The target was a PilZ domain-containing protein from Acidobacteriota: MTKSRSQLDTSSKQGRQRRRFTRHRTDLPLTVTVLRQDGYVRLQGRCHEVAEAGLGGVISTALVSGEVVSLEFSIPDVSRPLVLRAVVRHRASFVHGFEFIGLSPEQRECILTFARPLPLVP

The starting binder was a nanobody, numbered sequentially here: QVQLVETGGGSVQAGDSLTLSCAASERSFNVIVMGWYRQVPGKEREPVAALLISNGYTNYADSVEGRFTISRDNAKNTMYLRMSSLKPEDTAVYYCAAVESREDGGYYEYWGQGTQVTVSS

In silico complex, binder last:
Amino acid sequence: MTKSRSQLDTSSKQGRQRRRFTRHRTDLPLTVTVLRQDGYVRLQGRCHEVAEAGLGGVISTALVSGEVVSLEFSIPDVSRPLVLRAVVRHRASFVHGFEFIGLSPEQRECILTFARPLPLVP
Amino acid sequence: QVQLVETGGGSVQAGDSLTLSCAASERSFNVIVMGWYRQVPGKEREPVAALLISNGYTNYADSVEGRFTISRDNAKNTMYLRMSSLKPEDTAVYYCAAVESREDGGYYEYWGQGTQVTVSS
């Protein structure tokens, strides 16, 4: 949901709304590992969209915005699964928006190369 | 706005089966997922089952895996939760939910009013 009443003009960040990362449709098994009181819990779900800085996933466990998780998924033509840290930024029922944190340049390039030919999300 | 109405709740004995229905008021929407939550009084709602609309992928909470089945009838614009081998622990108010995408990259979330399921030992 976009909310903008005032603009910060010194940094000229109008591009914030125009600099959102392009999102692509995808369909990959997703494993989410989250820390709980009794240790780590692995959750199975599905990635339905991906971007340079994050992904959208469906899981039947309610995560809380701000939680740090580990995401694991496999990209075609990459022999090892990607294992990434991410923050839960949005949740609507079963759908979670994750923002990647601490991507290496190699991981970022791997994601971009994978996503580039995929259908765009409007 | 999409309105969701659950039906099919009731009282049954442990081991019985029950099917819940969730009818949507409109077909038009960019729905990503539909599913079921449940809530025991005094506790937070917990997810039960989800169905990804684009490809039919289903996901279940561990506590119901193998006993519950989520499905959808596109012609009737209705989602179902078939619950078998019911246990007293399944006693709750069951809510159906839907998530719709927005053009600005966010989501809309819709909830039904809930239907009571009571399982006696």

All structures and binding effects described below were computed, not measured.

The first round made G35F/R102S in the starting nanobody, the initial template. G35 in CDR1 had only grazed target F94, and R102 in CDR3 had no stable contact. For binding to the target, the pair was predicted to be very harmful. The variant could not be placed reliably, leaving no contacts to examine. A phenylalanine may not have fitted where glycine had been, but neither substitution was tested alone.

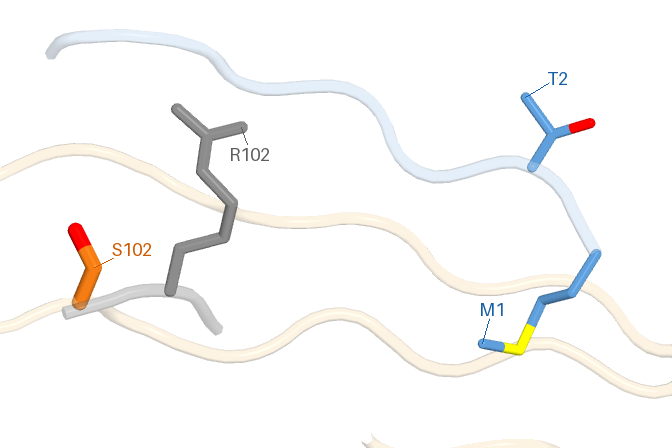
R102S is shown with target M1 and T2, with the old side chain in gray, the new one in orange and target residues in blue. Throughout, dashed lines are the polar contacts of just the one model drawn; only those that persist from model to model count as bonds in the text.

Next came V99R/D104W in CDR3, where V99 had rested against target A92 and V95 and the D104 backbone had hydrogen-bonded to target R20. Modelled with the target, this variant seemed a far weaker binder. Again no dependable pose emerged. Forcing a long, charged arginine onto a small hydrophobic patch was one plausible cause, and the bulk of tryptophan another.

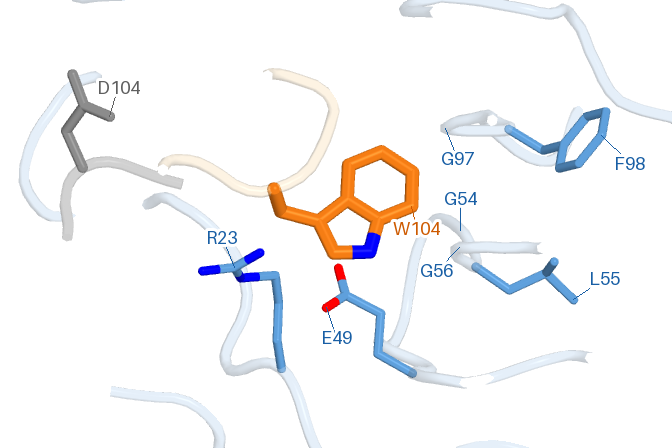
D104W is overlaid on the template's pose, with target residues including R23, E49 and F98.

In Y57V/A97N, the CDR2 tyrosine had lain across target G45 and R46, while the CDR3 alanine had just reached target S93. Next to the template, the variant was predicted to bind worse. N97 gained a hydrogen bond to target S93, as did binder S101 to target E49. However, V57 touched only target R46, and binder N59 lost packing and a hydrogen bond to target S60. The new bonds apparently did not repay a looser CDR2.

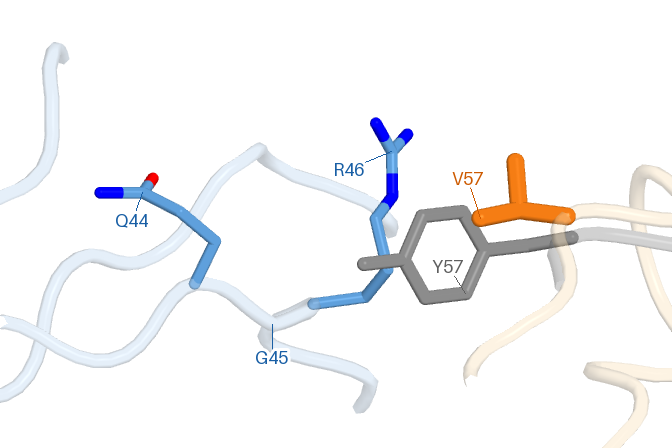
Y57V is shown beside target Q44, G45 and R46.

V31I/Y108R changed a CDR1 residue and a CDR3 residue, neither in steady contact with the target. Predicted affinity turned out higher, and the variant became the template. Neither new side chain engaged the target, and binder N59 lost its packing against target S60, so the contacts did not explain the gain.

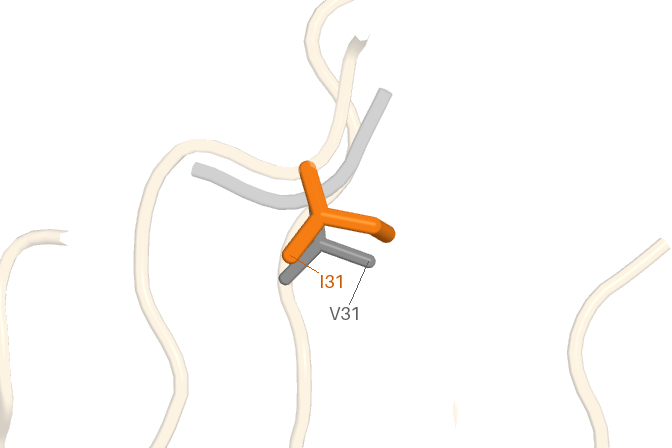
V31I is shown with no target residue near enough to draw.

G106Y put an aromatic ring on a CDR3 glycine that had no regular partner on the target. On this prediction, it made binding essentially no different, and the template was kept. Y106 only brushed target Q7, while binder V33 picked up packing against target V58. The ring probably buried too little surface to matter.

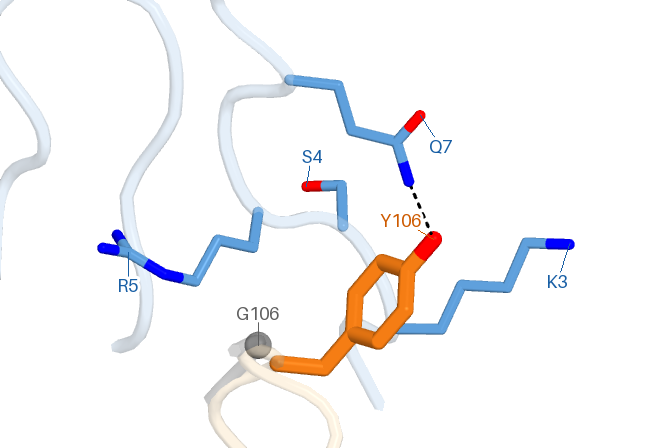
G106Y is shown with target K3, S4, R5 and Q7.

N55K replaced the CDR2 asparagine that had hydrogen-bonded to target D27. For predicted binding, the substitution was severely harmful. K55 lay against the aspartate without forming a hydrogen bond or salt bridge. Binder S54 took up a bond to D27 and binder S101 bonded to target R23 and E49, but binder Y37 lost a bond to target R91 and binder Y57 slipped off target G45. Opposite charge was seemingly no substitute for a short amide in the right position.

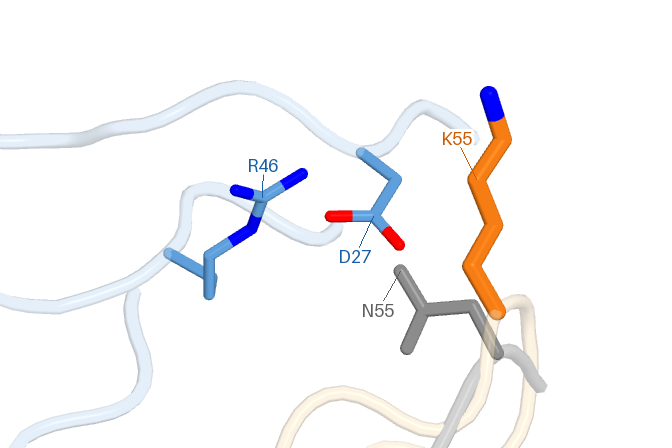
N55K is shown with target D27 and R46.

The following round combined L52F/Y57K/S101G/E109D. L52 had lightly touched target R46, H48 and V58, Y57 had covered target G45 and R46, and S101 had skimmed target R23 and E49. E109 had leaned on target A92 and bonded to the target's S93 backbone. In the modelled complex, the variant appeared a much weaker binder. F52 packed against target R46 and V58, and K57 formed a salt bridge with target D27 but sat near the positive R46. G101 made no steady contact, and D109 kept its packing without the bond. Charge repulsion and the shorter reach of aspartate may have outweighed new contacts from binder Y37 and W111 to target F94 and S93.

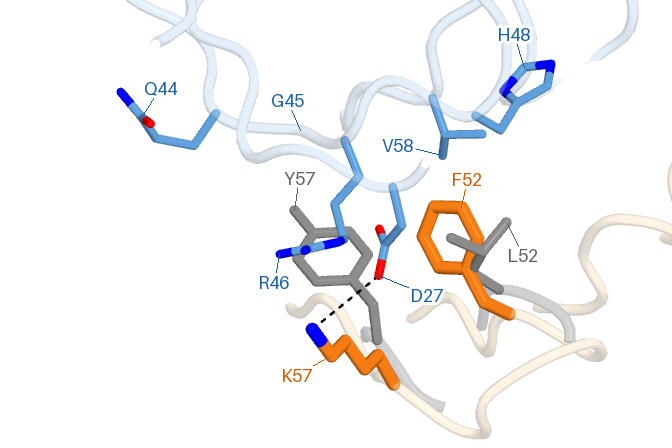
Y57K and L52F are shown with target residues including D27, R46, H48 and V58.

M34L altered a CDR1 methionine in marginal contact with target F94. Compared with the template, the variant was computed to bind worse. L34 had no lasting contact. Binder L52 and N59 gained packing against target H48 and S60, but binder Y37 lost its bond to target R91, and N59 its backbone bond to S60. The effect was probably indirect, with the branched leucine shifting neighbouring residues.

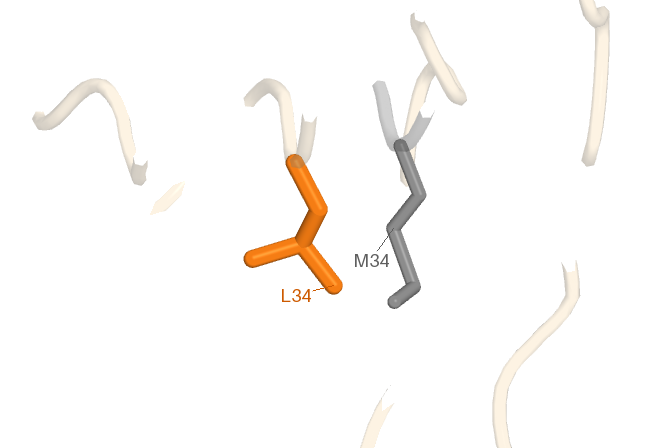
M34L is shown with no target residue within drawing range.

N59S shortened a CDR2 residue that had hydrogen-bonded to the backbone of target Q44 and to both the backbone and side chain of target S60. Affinity after the substitution was predicted to be lower. S59 scarcely reached S60, and the bond from binder Y37 to target R91 also went, although binder L52 gained packing against target H48. Serine presumably lacked the reach of an amide that can donate and accept bonds through separate atoms.

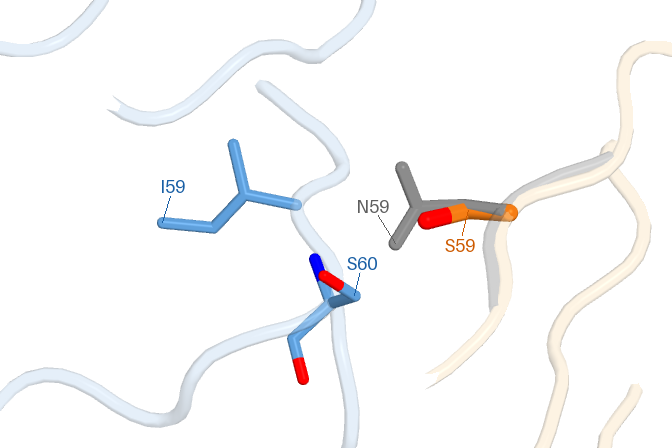
N59S is shown with target I59 and S60, with the old binder overlaid on the new pose.

M34R/N55I/Y57H/Y107F spanned all three loops. M34 had grazed target F94, N55 had bonded to target D27, and Y57 had covered target G45 and R46. Y107 had bonded to target E49 while lying against target H90, A92 and V95. By this prediction, the set made binding far weaker. R34 made no stable contact, I55 merely touched D27, and H57 bonded to R46 but left G45. F107 kept the packing without the bond, and binder Y37 and N59 lost bonds too. Removing the polar groups at 55 and 107 was a likely cost, though no substitution was isolated.

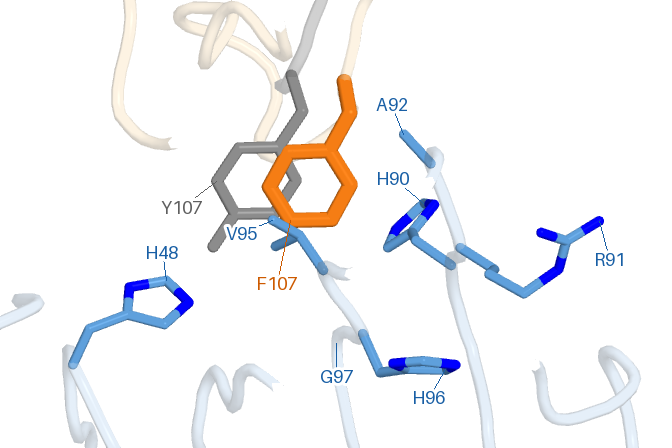
Y107F is shown with target residues including H48, H90, A92 and V95.

Y57R/G105I/G106K/Y107F revisited both tyrosines, with the same contacts as before, along with G105, whose backbone had bonded to target R23, and the unengaged G106. For binding, the combination was predicted to be strongly detrimental. R57, like the earlier lysine, paired with target D27 at the price of lying near target R46. I105 traded the backbone bond for packing against R23, K106 found no partner, and F107 held only target V95. Like-charge crowding and a poorer CDR3 fit could both have contributed.

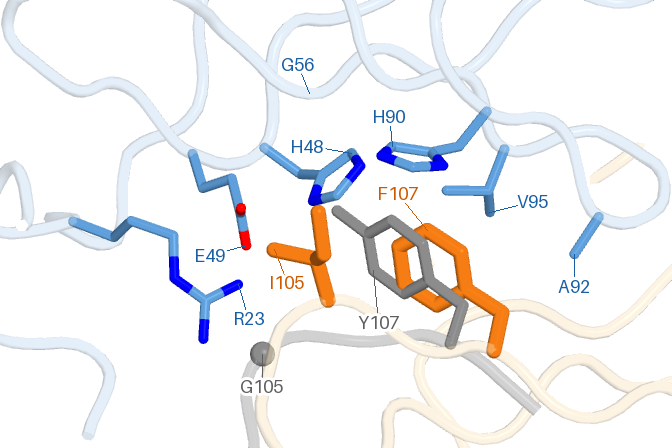
Y107F and G105I are shown with target residues including R23, E49, A92 and V95.

I32F enlarged a CDR1 side chain that had rested on target V95. Modelled in complex, the variant seemed a stronger binder, and it became the template. F32 kept V95 and also reached target H48, while framework W111 of the binder settled against target S93. The broad ring probably spanned the valine and histidine more fully than isoleucine could.

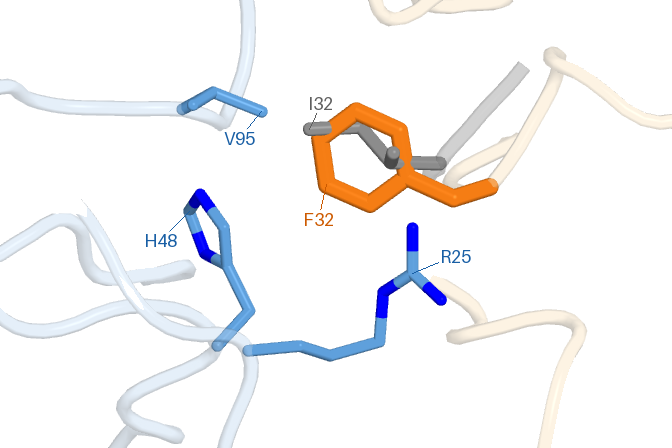
I32F is shown with target R25, H48 and V95.

N30S/R102L changed positions in CDR1 and CDR3 that had no persistent target contact. Beside the template, the variant was predicted to bind about equally well, and it was not carried forward. S30 and L102 were just as unengaged, which probably explained why they were tolerated.

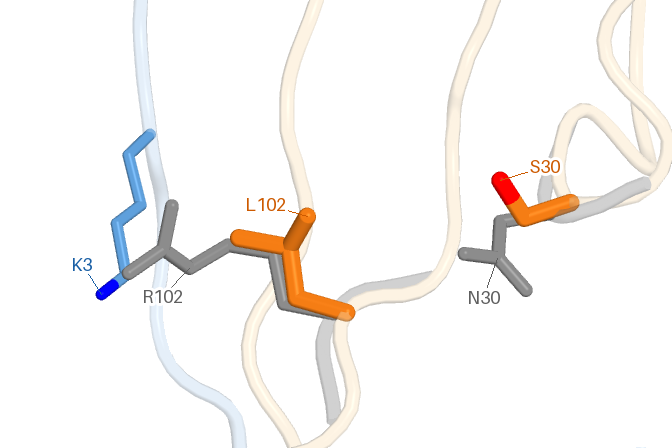
R102L and N30S are shown with target K3.

Then came N55I/Y57I/D104G/G105S. N55 had bonded to target D27, Y57 had lain over target G45 and R46, D104 had brushed target R23, and the G105 backbone had bonded to that arginine. Computed affinity came out much lower. I55 touched D27 without bonding, I57 kept only R46, G104 skimmed target R19 and P122, and S105 lost contact. Binder V33 left target V95, and binder Y107 exchanged a bond to target H48 for packing. Aliphatic side chains again looked like poor replacements for the CDR2 amide and ring, although the CDR3 changes could have shared the blame.

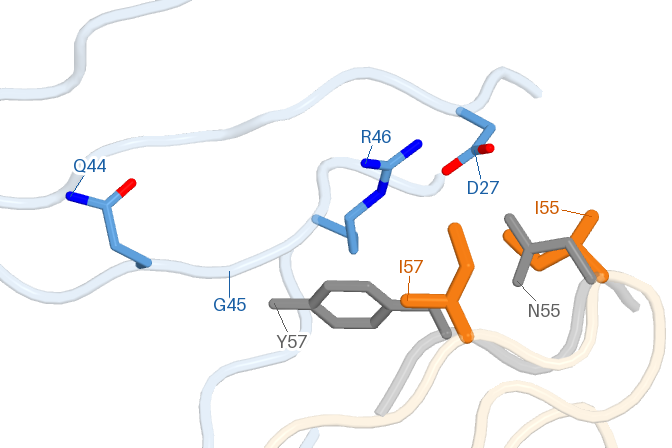
Y57I and N55I are shown with target D27, Q44, G45 and R46.

M34E/S101E/R102L/E103S followed. In this template, M34 had grazed target F94 and E103 had grazed target P122, while S101 and R102 had no steady partners. On this prediction, the substitutions made binding stronger, and all were carried forward. E101 formed a salt bridge with target R25, despite lying near target E49. The other three kept much the same contacts, while the bond from binder G105 to target R23 and the packing of binder V33 against target V95 were lost. The salt bridge was the most visible candidate for the gain, but S101E was never tested alone.

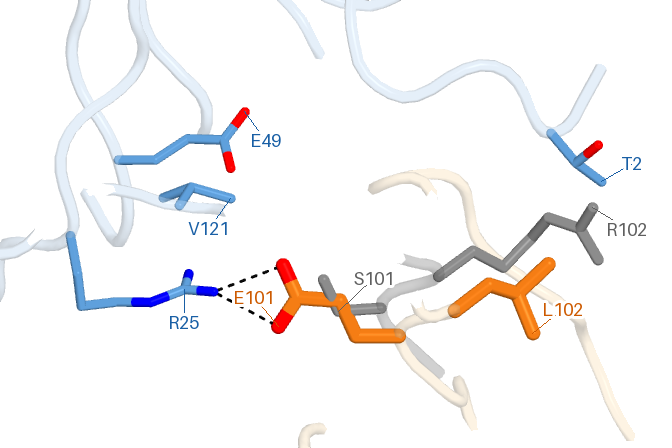
S101E and R102L are shown with target T2, R25, E49 and V121.

In V33W/N55Y/V99Y/Y107L, V33 had sat against target V58 and F94, N55 had bonded to target D27, and V99 had touched target V95. Y107 had packed against target Q7, A92 and V95 and bonded to target H48. For binding to the target, the set was predicted to be very damaging, and it was discarded. No reliable pose was obtained. Three larger aromatics may have overfilled the interface, while leucine could not supply the tyrosine's hydrogen bond.

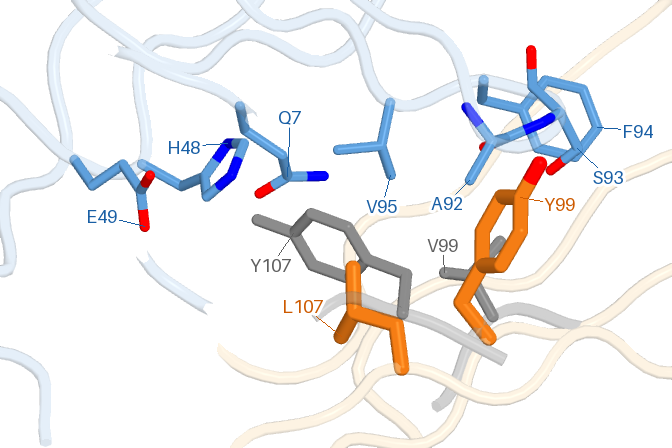
Y107L and V99Y are overlaid on the template's pose, with target residues including Q7, H48, A92 and V95.

The best design overall carried V31I/I32F/M34E/S101E/R102L/E103S/Y108R and was predicted to bind far better than the start, with a confidently modelled interface: QVQLVETGGGSVQAGDSLTLSCAASERSFNIFVEGWYRQVPGKEREPVAALLISNGYTNYADSVEGRFTISRDNAKNTMYLRMSSLKPEDTAVYYCAAVEELSDGGYREYWGQGTQVTVSS

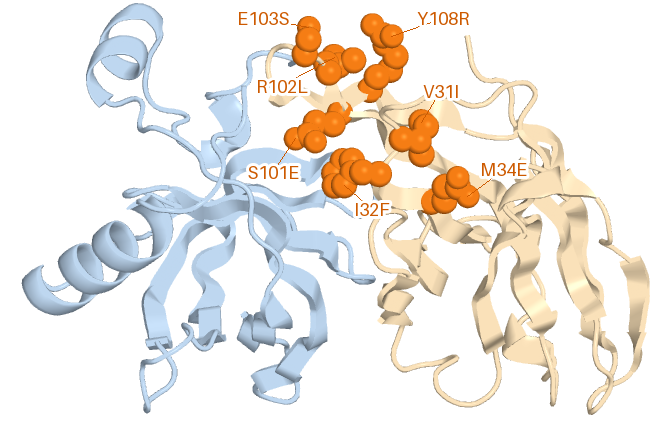
The final complex is shown with the target in pale blue, the binder in pale orange and side chains that differ from the start as orange spheres.

The predictions favored a binder that covered the target's V58, A92, F94 and V95 with closely fitting hydrophobic side chains. On the binder, that meant an aromatic ring at 32, reaching target H48 as well, small residues at 33, 50 and 99, and tyrosine at 107. The framework also took part, with Y37 and P47 against target F94 and W111 against target S93. Around this patch, the favored polar contacts joined binder N55 to target D27, binder N59 to target Q44 and S60, and binder E109 to the target's S93 backbone. Tyrosine at binder 57 suited target G45 and R46, and glutamate at binder 101 plausibly helped by pairing with target R25.

The predictions most directly disfavored lysine at binder 55, serine at 59 and leucine at 34. On the less certain evidence of combined substitutions, they also argued against replacing either Y57 or Y107, placing positive charge beside target R46, and adding bulk at binder 33, 35 or 99.